An arginine on a helix of the target, hydrogen-bonded to the backbone of the starting antibody's CDR-H3, was the landmark of this site. The target was the B5 domain of the phenylalanine--tRNA ligase beta subunit from Chlamydia muridarum. All structures and binding effects here were predicted, and none was measured.

Target: SDPLSLNIRPKTLKRLLDLSLSPSEIAEKLSPLGFQTIAEESSVRVEVPLYRHDIQEETDLVEEICRTTPFVQKTQKILP

Starting Fv: VH: EVQLVQSGAEVKKPGASVKVSCKASGYTFTYDTMHWVRQAPGQGLEWIGGIRLSNGIAFYRRKFQGRVTMTADTSTSTVYMELSSLRSEDTAVYYCARFGIIDDPDDDYWGQGTLVTVSS VL: DVQVTQSPSSLSASVGDRVTITCRSSQSLEFLFGRDRLSWYLHKPGKAPQLLIYEASNRASGVPDRFSGSGSGTDFTLTISSLQPEDFATYYCQQKKKRIRTFGQGTKVEIK

Co-folded model of the target and the binder:
């Protein structure tokens, strides 16, 4: 089977995690996790390794960034 | 505003194929999926599959694997679902749908539905 | 695939009644910050399904306050606090955690 290709956007990370990351910064966070990435103007194209069956949608990539970003601590349901 | 307009009702014989179209308007290039859902008479909603618009990659519920093919034509903003080897139990209203996206998670867009009747 | 199972399959109720419908998922639907990937839909014959609740507990735009969603993980509830005539319909939960979406079998709410 062919590798799955997904896009992840800075806009999505800002909305879900309150993180302001450029496409290149997103790529830098994902590359060490085994994803092949190409930064585009407003998104990052991500090739998912075949062994990562758990990564199927943009939101799965958001979870990976959240999991590996040590300063993200708050729930979205608890607002100031 | 996003609108999804589907092709008209169809009557088919068992063993035939049907291809339903779903034309999207009011949106630009997205990274979302177009989904297909059906409801047979007296039955609940049944998800069939989806196709990612950006790369044309489709994925199907196992029940339909081997009988369904979804394709997209980005030049006309149209998605197609083809179901083959039709049986009477495939009689249903077929919907295309775009479920809420990350930026707008509380808005769904559904086509008007296409009645497919399979009868001898 | 992730299965979601609704209870009850049908119920009879009067205008003004409190109605509770449950949905149980075969796998956790947890997402970040309590944004569980579970939606509730209302469906009437001849019309497209209507989104009522997204992320388990958030009302979709235009949905009246009498509709509420609760729960997390594998157990979710849709509550209609005071049933209105327009609420007689079939209700579905849908998991959105996996790209293979699945709907519950539906709960038909009928007039008593």
């Amino acid at each position: 089977s062919d590798p799955l290709s997904l896009n992840i956007r800075p806009k999505t990370l800002k909305r879900l995690l309150d993180l302001s990351l450029s496409p290149s910064e997103i790529a830098e966070k994902l590359s060490p996790l085994g994803f092949q990435t190409i930064a585009e103007e407003s998104s990052v194209r991500v090739e998912v390794p075949l062994y990562r069956h758990d990564i199927q949608e943009e939101t799965d990539l958001v979870e990976e960034i959240c999991r590996t970003t040590p300063f993200v601590q708050k729930t979205q349901k608890i607002l100031p | 505003e996003v609108q999804l307009v589907q092709s008209g009702a169809e009557v088919k014989k068992p063993g035939a194929s049907v291809k339903v179209s779903c034309k999207a308007s009011g949106y630009t290039f997205t990274y979302d999926t177009m989904h297909w859902v059906r409801q047979a008479p007296g039955q609940g909603l049944e998800w069939i599959g989806g196709i990612r618009l950006s790369n044309g990659i489709a994925f199907y519920r196992r029940k339909f694997q081997g009988r369904v093919t979804m394709t997209a034509d980005t030049s006309t903003s149209t998605v197609y679902m083809e179901l083959s080897s039709l049986r009477s139990e495939d009689t249903a209203v077929y919907y295309c749908a775009r479920f809420g996206i990350i930026d707008d998670p509380d808005d769904d867009y559904w086509g008007q539905g296409t009645l497919v009747t399979v009868s001898s | 695939d992730v299965q979601v199972t609704q209870s009850p399959s049908s119920l009879s109720a009067s205008v003004g009644d409190r109605v509770t419908i449950t949905c149980r998922s075969s796998q956790s639907l947890e997402f970040l910050f309590g944004r569980d990937r579970l939606s509730w839909y209302l469906h009437k014959p001849g019309k497209a399904p209507q989104l009522l609740i997204y992320e388990a507990s958030n009302r979709a735009s235009g949905v009246p306050d009498r509709f509420s969603g609760s729960g997390s993980g594998t157990d979710f509830t849709l509550t209609i606090s005071s049933l209105q005539p327009e609420d007689f319909a079939t209700y579905y939960c849908q998991q959105k955690k996996k790209r293979i979406r699945t709907f519950g079998q539906g709960t038909k709410v009928e007039i008593k």

Numbering runs sequentially along each chain. Binder residues are marked heavy or light; unmarked ones, like that arginine, R15, belong to the target.

## Light G34R

The binder bearing light G34R was predicted to outperform the start and became the incumbent. This CDR-L1 glycine had grazed K77, whereas arginine found no steady partner. Light L32 also lost its packing on E63, and light F33 on L17, so the contacts did not explain the gain.

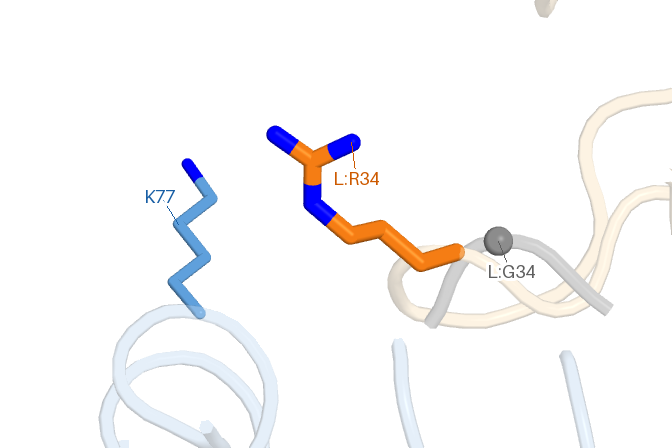
Light G34R near K77, with the old residue gray, the new one orange and the target blue. The close-ups each come from a single predicted structure, whose polar contacts are dashed; the text goes by what most predictions agree on, which may be fewer bonds.

## Light L32F

The model said light L32F greatly weakened the interface. The leucine had nestled against L16, L17, V62 and C66, but with phenylalanine the binder could not be placed reliably. The rigid ring was probably too bulky for that position.

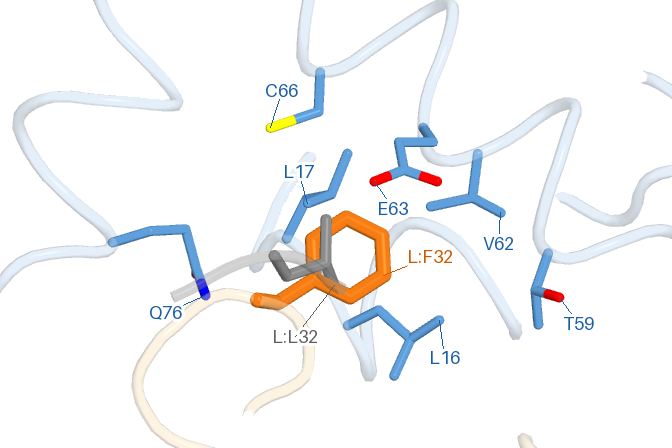
Light L32F among L16, L17, V62 and C66.

## Heavy Y31V

Heavy Y31V was predicted to disfavor complex formation. The CDR-H1 tyrosine had lain against N7 and R9, and valine, presumably too short, kept neither contact. A new salt bridge from light R37 to E57 did not compensate.

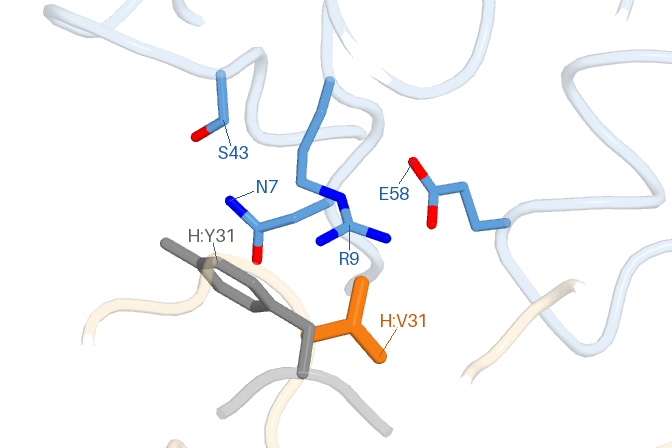
Heavy Y31V beside N7, R9 and S43.

## Heavy I102W

Versus the incumbent, heavy I102W bound far worse in the model. This CDR-H3 isoleucine had touched T12, E58 and T59 while its backbone hydrogen-bonded to R15. Tryptophan gave no dependable binding geometry, suggesting too little room for an indole between the helices.

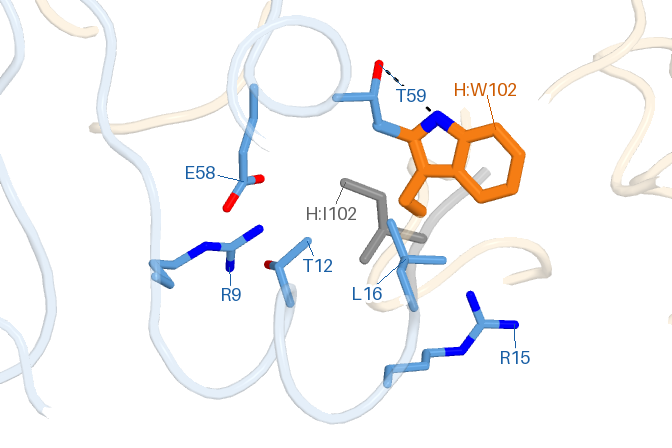
Heavy I102W with T12, R15, E58 and T59.

## Heavy N55S

Predicted binding after heavy N55S was about on par with that of the incumbent, which was retained. The CDR-H2 asparagine had hydrogen-bonded to the backbone of S5, while serine made no lasting contact. That bond apparently contributed little.

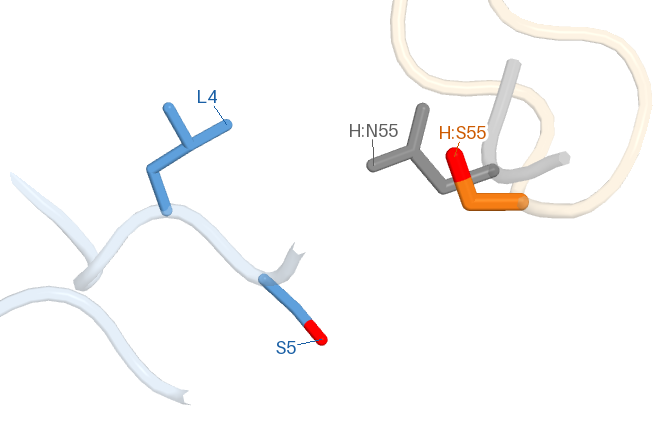
Heavy N55S next to L4 and S5.

## Light R35N

The light R35N mutant was expected to bind less avidly than the incumbent. Arginine had rested on L16, probably through its aliphatic stem, whereas the short, polar asparagine only brushed L16 and K77. New packing of light F33 on C66, and of light R34 on K77 and L79, did not make up the difference.

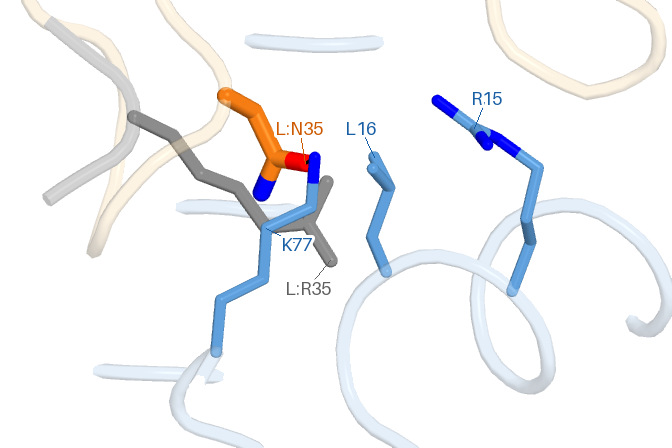
Light R35N near R15, L16 and K77.

## Heavy I102Y, light F31L and light R99K

The binder bearing heavy I102Y, light F31L and light R99K was predicted to underperform the incumbent badly. It had no trustworthy placement, leaving in doubt the isoleucine's helical contacts, those of light F31 with L16, T59 and E63, and those of light R99 with Q56 and E57. An aromatic at heavy 102 was again suspect, but this variant could not apportion blame.

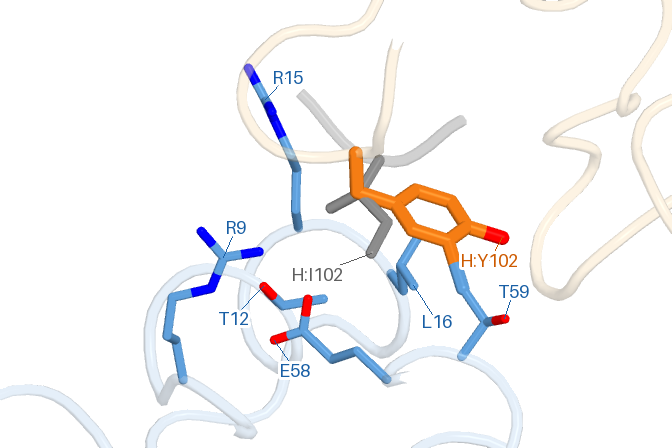
Heavy I102Y with T12, R15, E58 and T59.

## Heavy R52Y, heavy D107Y and light F31T

The model said heavy R52Y, heavy D107Y and light F31T together strengthened the interface, and all three were carried forward. Heavy Y52 kept the arginine's contact with L6 and hydrogen bond to the Q56 backbone, and added L4, a plausible partner for a ring. Heavy 107 had no steady contact before or after.

Light T31 gave up the phenylalanine's packing and merely skimmed E63. Its neighbor light L32 left L17 for E63 and R67, gaining a hydrogen bond from its backbone to E63. No single substitution could be credited.

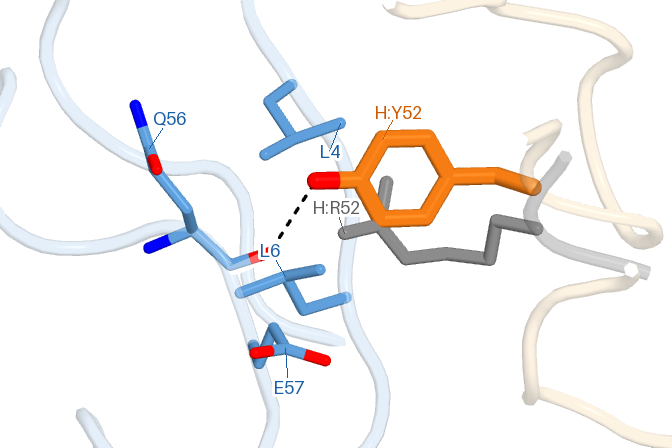
Heavy R52Y beside L4, L6 and Q56.

## Light L32F beside light T31

In this background, light L32F was predicted to strongly disfavor complex formation. Phenylalanine met E63, C66 and R67 just as leucine had, but the backbone hydrogen bond to E63 disappeared. Accommodating the ring may have displaced the loop's main chain.

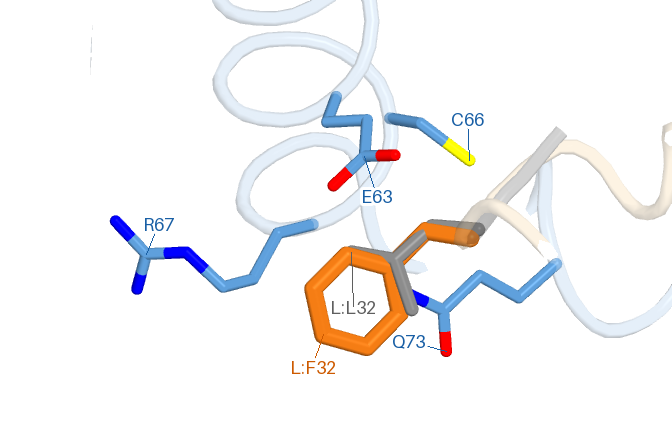
Light L32F with E63, C66 and R67.

## Light F33S

Versus the incumbent, light F33S was computed to bind far worse. The phenylalanine had covered L16, L17, T59, V62 and E63; serine offered only side-chain and backbone hydrogen bonds to E63. These seemed a poor exchange for burying a largely nonpolar patch. Hydrogen bonds also appeared elsewhere, but the salt bridge from light E55 to R15 was lost.

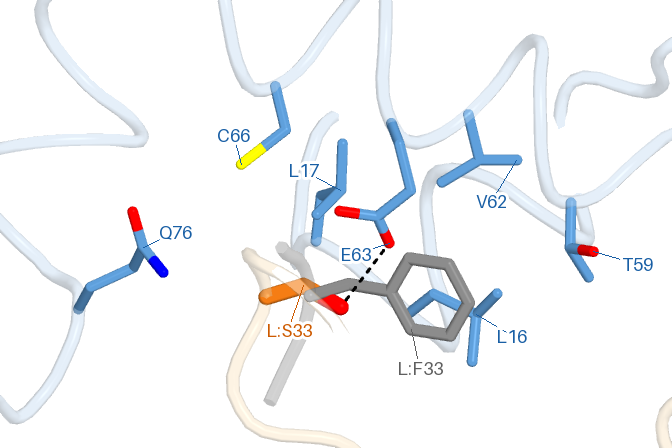
Light F33S among L16, L17, T59, V62 and E63.

## Light K98N

Predicted binding after light K98N was far worse than that of the incumbent. The CDR-L3 lysine had scarcely reached E57, yet asparagine left the complex without a reliable arrangement. So slight a contact did not explain this, though positive charge may matter near this acidic surface.

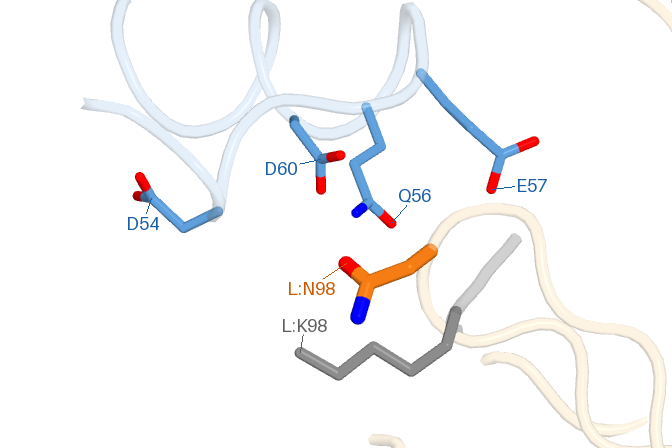
Light K98N, laid onto the earlier design's pose, near D54, E57 and D60.

## Light R35I

The light R35I mutant was expected to bind more avidly and became the incumbent. Arginine had leaned on L16 and hydrogen-bonded to the R15 backbone, but had also brought its positive charge close to that of R15. Isoleucine touched both only lightly, and heavy I102 lost its contact with T12.

Relief of repulsion may have helped, but asparagine had also removed the charge and fared worse, albeit in an earlier background. Nonpolar character beside L16 probably mattered too.

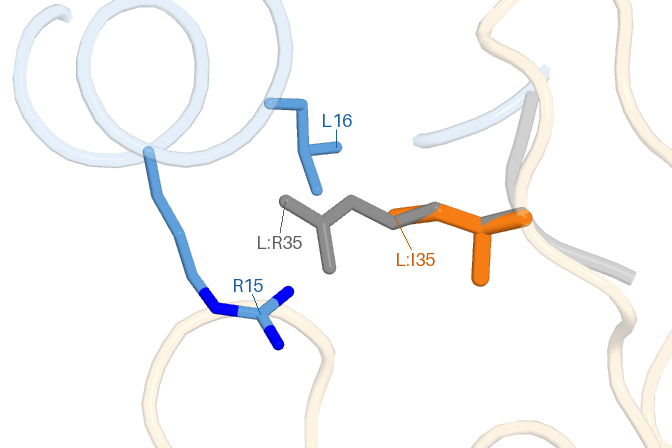
Light R35I beside R15 and L16.

## Light L32F with light I35 in place

The binder bearing light L32F was predicted to fall far short of this incumbent. The ring retained leucine's contacts with E63 and R67 and added C66, but again forfeited the backbone hydrogen bond to E63. Light R99 also let go of E57, and extra heavy-chain packing on S5, T12 and Q56 did not offset the losses.

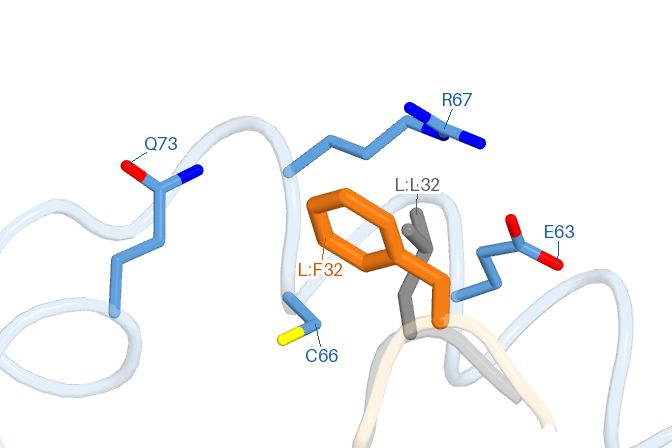
Light L32F near E63, C66, R67 and Q73.

## Light R99H

The model said light R99H sharply weakened the interface. Arginine had lain along Q56 and E57, its backbone hydrogen-bonded to E57. Histidine packed and hydrogen-bonded only with Q56. Being shorter and mostly neutral, it probably suited this acidic edge less well, even though light K98 gained a salt bridge to D60.

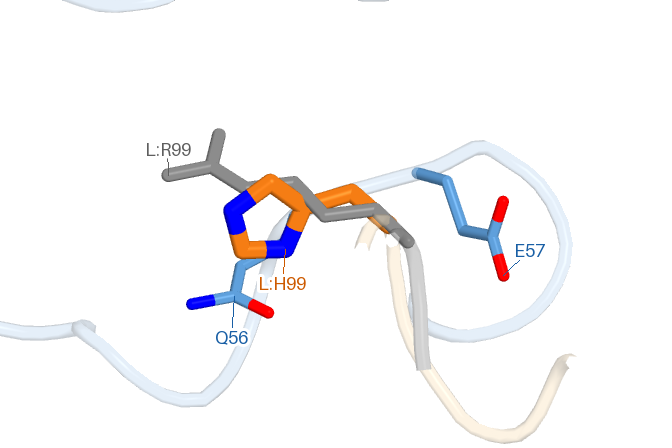
Light R99H beside Q56 and E57.

## Heavy P105F, light F33V and light R34G

Together, heavy P105F, light F33V and light R34G were predicted to disfavor complex formation. Heavy 105 still rested on R15, and light 34 still grazed K77. Light V33 kept L17, V62 and E63 and added C66, but lost L16 and T59. Heavy I102 lost those same two contacts and its backbone bond to R15. Thinner coverage there was a plausible cause, although the substitutions could not be separated.

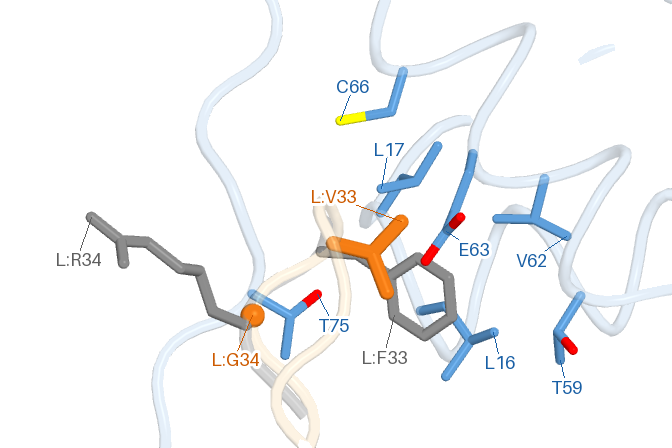
Light F33V and light R34G with L16, L17, T59, V62, E63 and C66.

## The resulting design

The best design carried heavy R52Y and D107Y with light F31T, G34R and R35I. It was predicted to bind far better than the start, through a confidently modelled interface.

Final Fv: VH: EVQLVQSGAEVKKPGASVKVSCKASGYTFTYDTMHWVRQAPGQGLEWIGGIYLSNGIAFYRRKFQGRVTMTADTSTSTVYMELSSLRSEDTAVYYCARFGIIDDPDYDYWGQGTLVTVSS VL: DVQVTQSPSSLSASVGDRVTITCRSSQSLETLFRIDRLSWYLHKPGKAPQLLIYEASNRASGVPDRFSGSGSGTDFTLTISSLQPEDFATYYCQQKKKRIRTFGQGTKVEIK

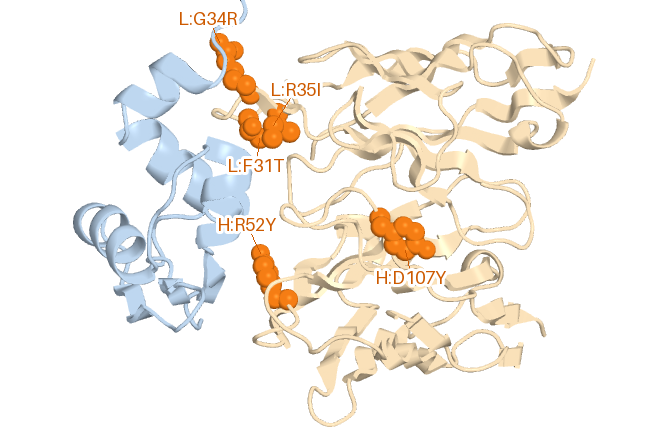
The final complex, with the target pale blue, the binder pale orange and side chains changed from the start as orange spheres.

## What this target wants

The predictions favored closely fitted hydrophobic side chains against the helices: isoleucine at heavy 102, its backbone bonded to R15; leucine at light 32, its backbone bonded to E63; and phenylalanine at light 33, covering L16, L17 and V62. Beside R15, they preferred isoleucine at light 35 to arginine or asparagine.

Around that core, they favored tyrosine at heavy 31 against N7 and R9 and, as part of a combined change, at heavy 52 against L4 and L6. Charges were complementary, with light K98, R99 and R101 near E57, heavy D103 paired with R9, and light E55 with R15, although the last three pairings were never tested by substitution.

The predictions argued against aromatic bulk at light 32 or heavy 102, small side chains at light 33 or heavy 31, and giving up the long, basic residues at light 98 and 99.